# Shaping an antibody interface against a DUF2283 protein

The starting design is an antibody Fv that sits against the strands and neighbouring loops of a DUF2283 domain-containing protein from Cyanophyceae, mainly through its heavy chain.

Target sequence: MNSIKYDPETDAAYLRIQDGNYIESEEISDGVILDYDENDNVIAVEFLGVSTLSPSHWQKLQSQLPAIAYGQLQAFFANPIHA

Starting design: VH: QVQLPESGPRLVKPSETLSLTCSVSGERIIKRIATWTWIRQHPGKGLEWIGNIYSNGKTRYSPSLKTRLTISIDTSKNQFYLRLNSATAADTAVYYCARILESFTLSPGGDGGRAVWGQGTTVTVSS VL: DIVMTQSPLSLPVTPGEPASISCRSSQSLLNSDGNNLLDWYLQKPGQSPQLLIYLASNRASGVPDRFSGSGSGTYFTLKISRVEAEDVGVYYCMQDRQKPFTFGQGTKVEIK

All structures and outcomes here are computer predictions, reflecting how a model rates the interface rather than any measurement. Binder residues carry H: (heavy) or L: (light), and target residues have no prefix. Numbering runs sequentially along each chain.

In CDR-H1, H:K31 and H:R32 form salt bridges with target E27, D30 and E46, while H:I33 rests on A12, Y14 and E46. CDR-H2 meets the loop at E9 and T10, CDR-H3 covers Y14, and L:D33 pairs with K5. Each trial makes one or more replacements in the parent, the best design so far.

## The strand face and its surroundings

Trial 1. What does H:F104->D do to predicted binding?

Result: Predicted binding is reduced, and the parent stays. The phenylalanine lies against target K5 and Y14, whereas the aspartate variant cannot be placed reliably. A short, charged side chain probably cannot stand in for the ring's broad surface.

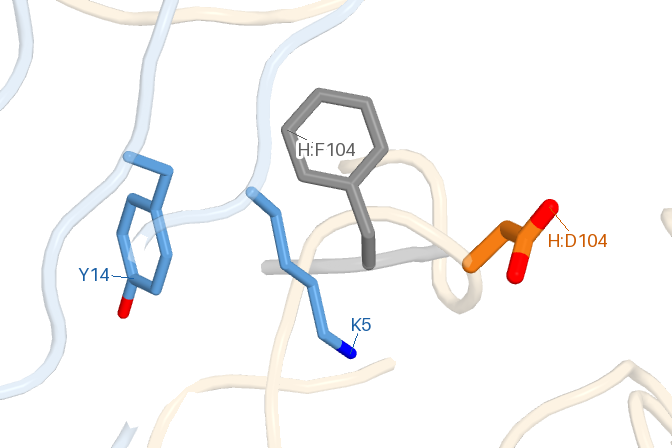
H:F104->D beside target K5 and Y14, with the old side chain gray, the new one orange and target residues blue. Here and below, any dashes link polar atoms that lie close in one sampled model; the text counts only contacts that most of the models share.

Trial 2. How does H:I33->P + H:R60->A + H:S107->I fare?

Result: It ranks far worse and is dropped. In the parent, H:I33 makes a backbone hydrogen bond to target E46, H:R60 pairs with E9, and H:S107 grazes R16. The variant has no dependable pose. Proline lacks a backbone NH and might disrupt the E46 bond, but no single replacement can be blamed.

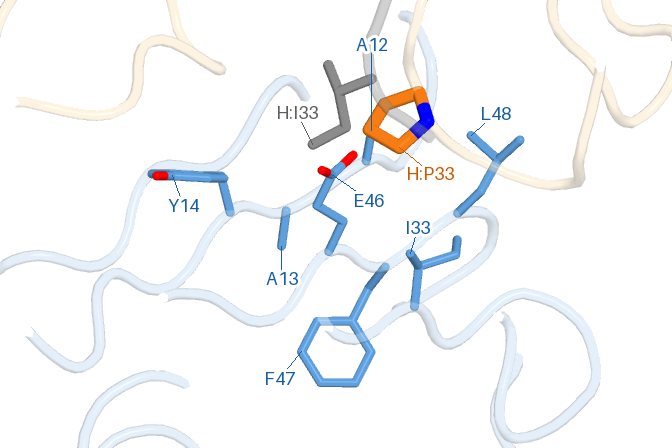
H:I33->P near target A12, Y14, E46 and L48.

Trial 3. What follows from H:F104->Y?

Result: The modelled interface improves, and this becomes the parent. Tyrosine keeps the ring's packing against target K5 and Y14, while H:R32 gains a hydrogen bond to S25. The added hydroxyl shows no bond of its own, so the local contacts leave the gain unexplained.

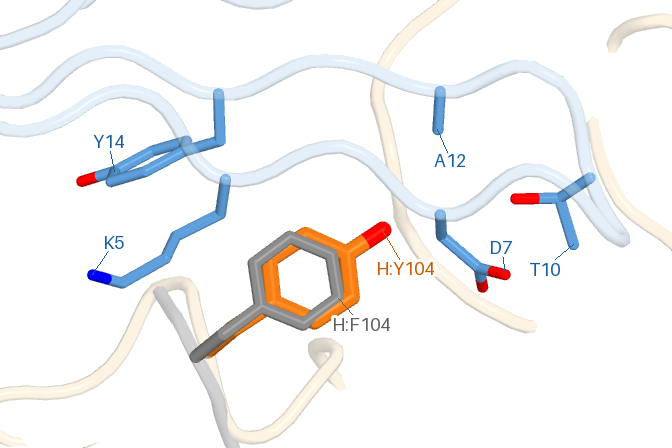
H:F104->Y with target K5, D7 and Y14.

Trial 4. How does H:S55->R compare with the parent?

Result: Predicted affinity is much lower, so serine stays. It only brushes target L48, and with arginine the model finds no convincing arrangement. The site may lack room for a long side chain.

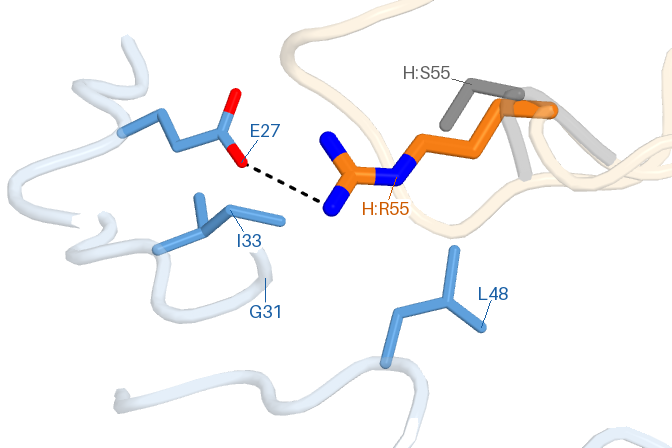
H:S55->R near target E27, I33 and L48.

Trial 5. What is the effect of H:I30->Y + H:Y104->N + H:G112->R?

Result: The modelled interface deteriorates sharply, and the set is discarded. In the parent, H:I30 touches target I33, H:Y104 covers K5 and Y14, and H:G112 has no lasting partner. The variant's placement is uncertain. Losing the H:Y104 ring is a plausible cause, given trial 1, but the other replacements may contribute.

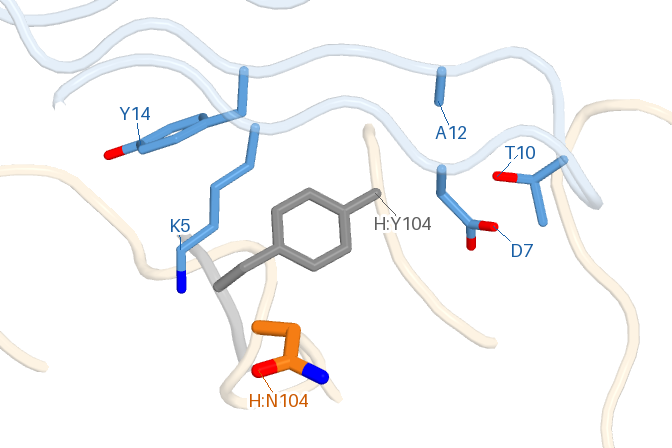
H:Y104->N with target K5, D7 and Y14.

## Charged contacts around the strands

Trial 6. Where does H:R60->T rank?

Result: It ranks worse and is not kept. Arginine forms salt bridges with target D7 and E9 and lies along E9, while threonine holds no consistent contact. It seems too short to reach this loop. H:K58 picks up a salt bridge to E9, but H:K31 loses its own to D30.

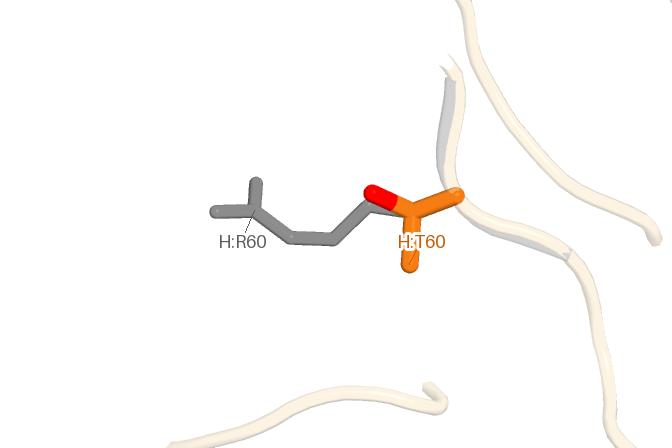
H:R60->T, with the old binder laid onto the new pose and no target residue near enough to draw.

Trial 7. What happens with H:G110->D?

Result: The replacement is predicted to be harmful, so glycine remains. Glycine skims target N21, whereas aspartate forms a salt bridge with R16. Elsewhere, contacts with D30, L48 and D7 are lost, suggesting that the new charge pair comes at the expense of the wider fit.

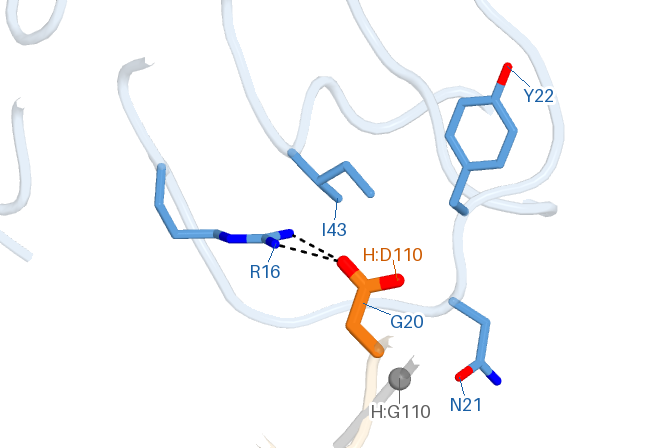
H:G110->D near target R16, N21 and Y22.

Trial 8. How does the design respond to H:R32->T?

Result: Predicted affinity is lower, and the parent stands. Arginine hydrogen-bonds to target Y22 and S25 and forms salt bridges with D35 and E46. Threonine hydrogen-bonds to E46 and touches L48, but apparently lacks the reach and charge to replace that network.

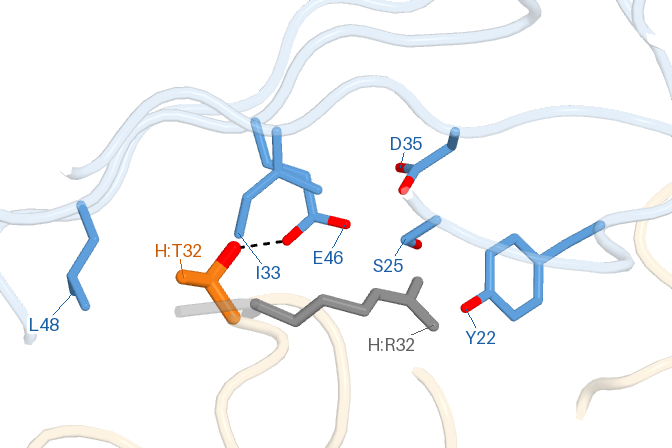
H:R32->T among target Y22, S25, D35, E46 and L48.

Trial 9. What comes of H:R60->I?

Result: Predicted binding is essentially unchanged, and the parent keeps arginine. Isoleucine gives up the salt bridges to target D7 and E9 but still leans on E9. Since threonine loses that contact and ranks worse, packing may matter more here than charge.

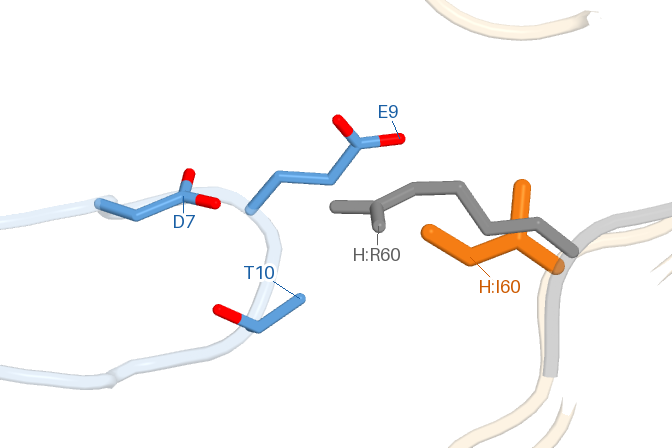
H:R60->I beside target D7, E9 and T10.

## CDR-H1 and CDR-H3 across the strands

Trial 10. How does H:I33->L affect the interface?

Result: The modelled interface deteriorates, so isoleucine stays. Leucine retains target A12 and E46, including the backbone hydrogen bond, but trades Y14 for L48. H:K31 also loses its salt bridge to D30. With size and hydrophobicity so similar, the branching of the side chain probably makes the difference.

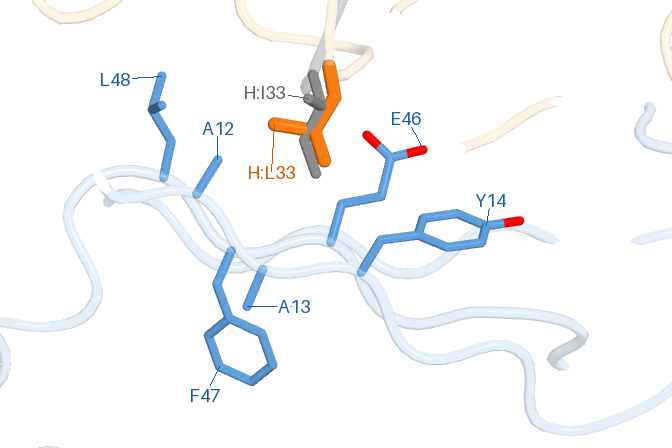
H:I33->L among target A12, Y14, E46 and L48.

Trial 11. What does H:K31->H do?

Result: Predicted binding is improved, and histidine is carried forward. In the parent, lysine sits against target D30 and G31, forming a salt bridge with D30. Histidine instead hydrogen-bonds to E27 and rests on E27 and target I33. A compact polar ring may suit this partly hydrophobic patch, enough to offset H:R32 losing its bonds to S25 and D35.

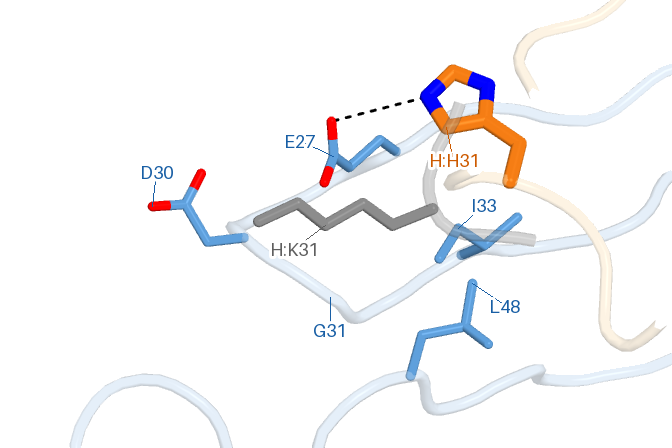
H:K31->H with target E27, D30, G31 and I33.

Trial 12. How does H:Y104->F fare in this parent?

Result: It is predicted to be harmless, with no clear gain, so tyrosine stays. Both rings contact target K5, D7 and Y14. Tyrosine's advantage in trial 3 does not recur here, which suggests that the ring matters more than its hydroxyl.

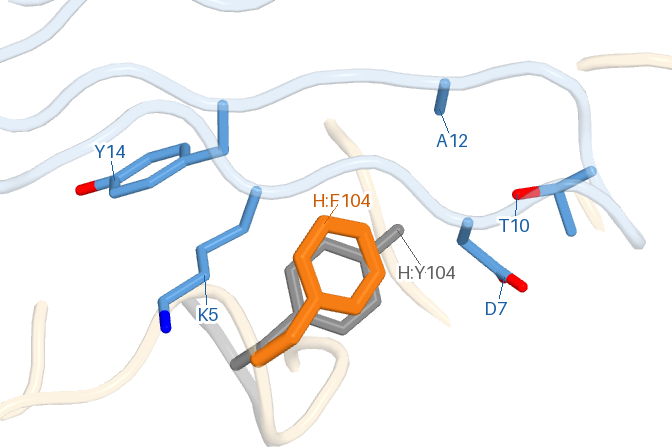
H:Y104->F beside target K5, D7 and Y14.

Trial 13. Where does H:I30->R + H:E102->F + H:T105->V rank?

Result: It ranks better and becomes the parent. Where H:I30 makes only glancing contact, arginine forms salt bridges with target E27 and D30 and lies against L48. H:F102 packs against D7, replacing a glutamate that probably repels it. H:V105 keeps threonine's contact with Y14 while removing a hydroxyl. Each change is chemically reasonable, but none is tested alone, so the credit belongs to the set.

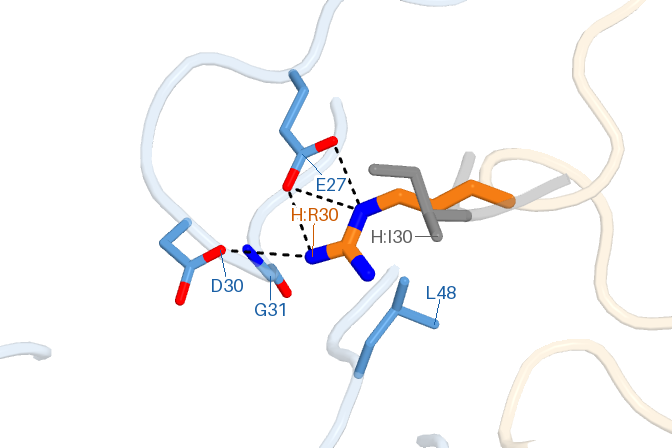
H:I30->R near target E27, D30 and L48.

Trial 14. What follows from H:V105->A?

Result: Predicted binding is greatly reduced, and valine is retained. Alanine still touches target Y14, but H:I33 loses its packing there, H:L106 loses its backbone hydrogen bond to Y14, and H:F102 leaves D7. Valine's branched bulk may brace the surrounding contacts.

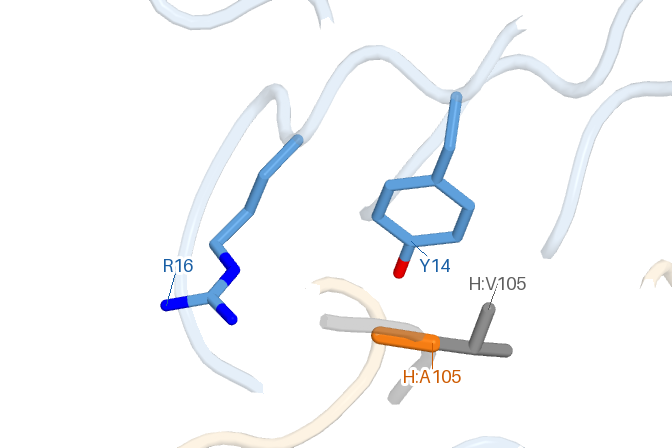
H:V105->A with target Y14 and R16.

## The edges of the site

Trial 15. What does H:S55->R do in the current parent?

Result: It again ranks far worse and is rejected. Serine has no stable contact here, while arginine pairs with target E46 and touches L48. However, H:I33 loses A12, and H:N56 and H:G109 lose hydrogen bonds to E9 and N21, respectively. As trial 4 suggests, accommodating arginine probably disturbs the overall fit.

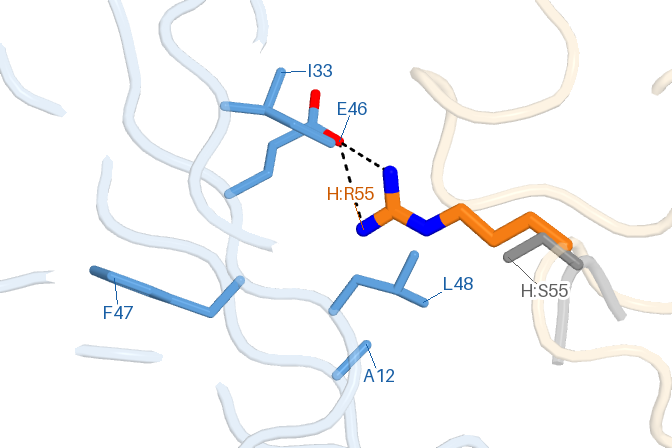
H:S55->R near target A12, E46 and L48.

Trial 16. How does H:G109->E compare with the parent?

Result: Predicted affinity is about the same, so glycine stays. Its backbone hydrogen bond to target N21 gives way to a glutamate that hydrogen-bonds to and rests on the same residue, apparently an even exchange.

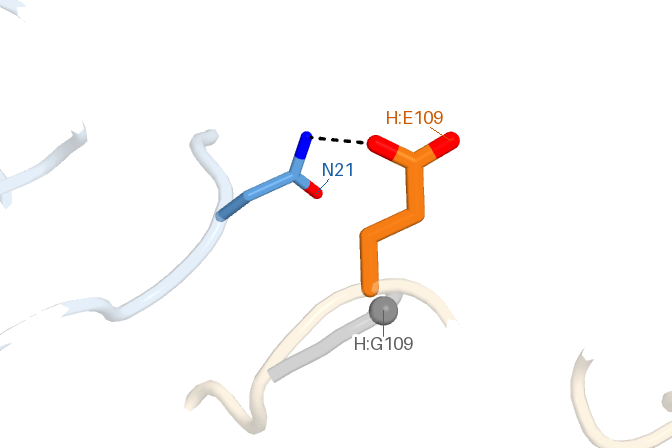
H:G109->E beside target N21.

## The whole interface

The best design comes from trial 13 and carries H:I30->R + H:K31->H + H:E102->F + H:F104->Y + H:T105->V. It ranks far better than the start, though confidence in its modelled interface is moderate.

Final design: VH: QVQLPESGPRLVKPSETLSLTCSVSGERIRHRIATWTWIRQHPGKGLEWIGNIYSNGKTRYSPSLKTRLTISIDTSKNQFYLRLNSATAADTAVYYCARILFSYVLSPGGDGGRAVWGQGTTVTVSS VL: DIVMTQSPLSLPVTPGEPASISCRSSQSLLNSDGNNLLDWYLQKPGQSPQLLIYLASNRASGVPDRFSGSGSGTYFTLKISRVEAEDVGVYYCMQDRQKPFTFGQGTKVEIK

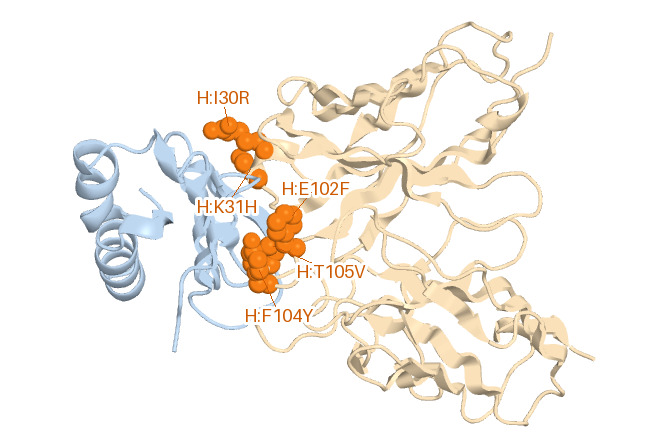
The whole final complex, with the target pale blue, the binder pale orange and side chains that differ from the start as orange spheres.

Against the target's acidic E27, D30, D35 and E46, the predictions favor a CDR-H1 rich in basic and hydrogen-bonding groups: H:H31, H:R32 and, as part of a combined change, H:R30. Around target Y14, they favor well-fitted packing, with isoleucine at H:33, an aromatic ring at H:104 and a branched side chain such as valine at H:105. Near target D7, an uncharged ring at H:102 looks suitable, though it is not tested alone. At H:60, either arginine or isoleucine supplies contact with E9.

The predictions argue against arginine at H:55, aspartate at H:104 or H:110, threonine at H:32 or H:60, leucine at H:33 and alanine at H:105. A new salt bridge is not enough to improve predicted binding, and must be weighed against the contacts lost elsewhere.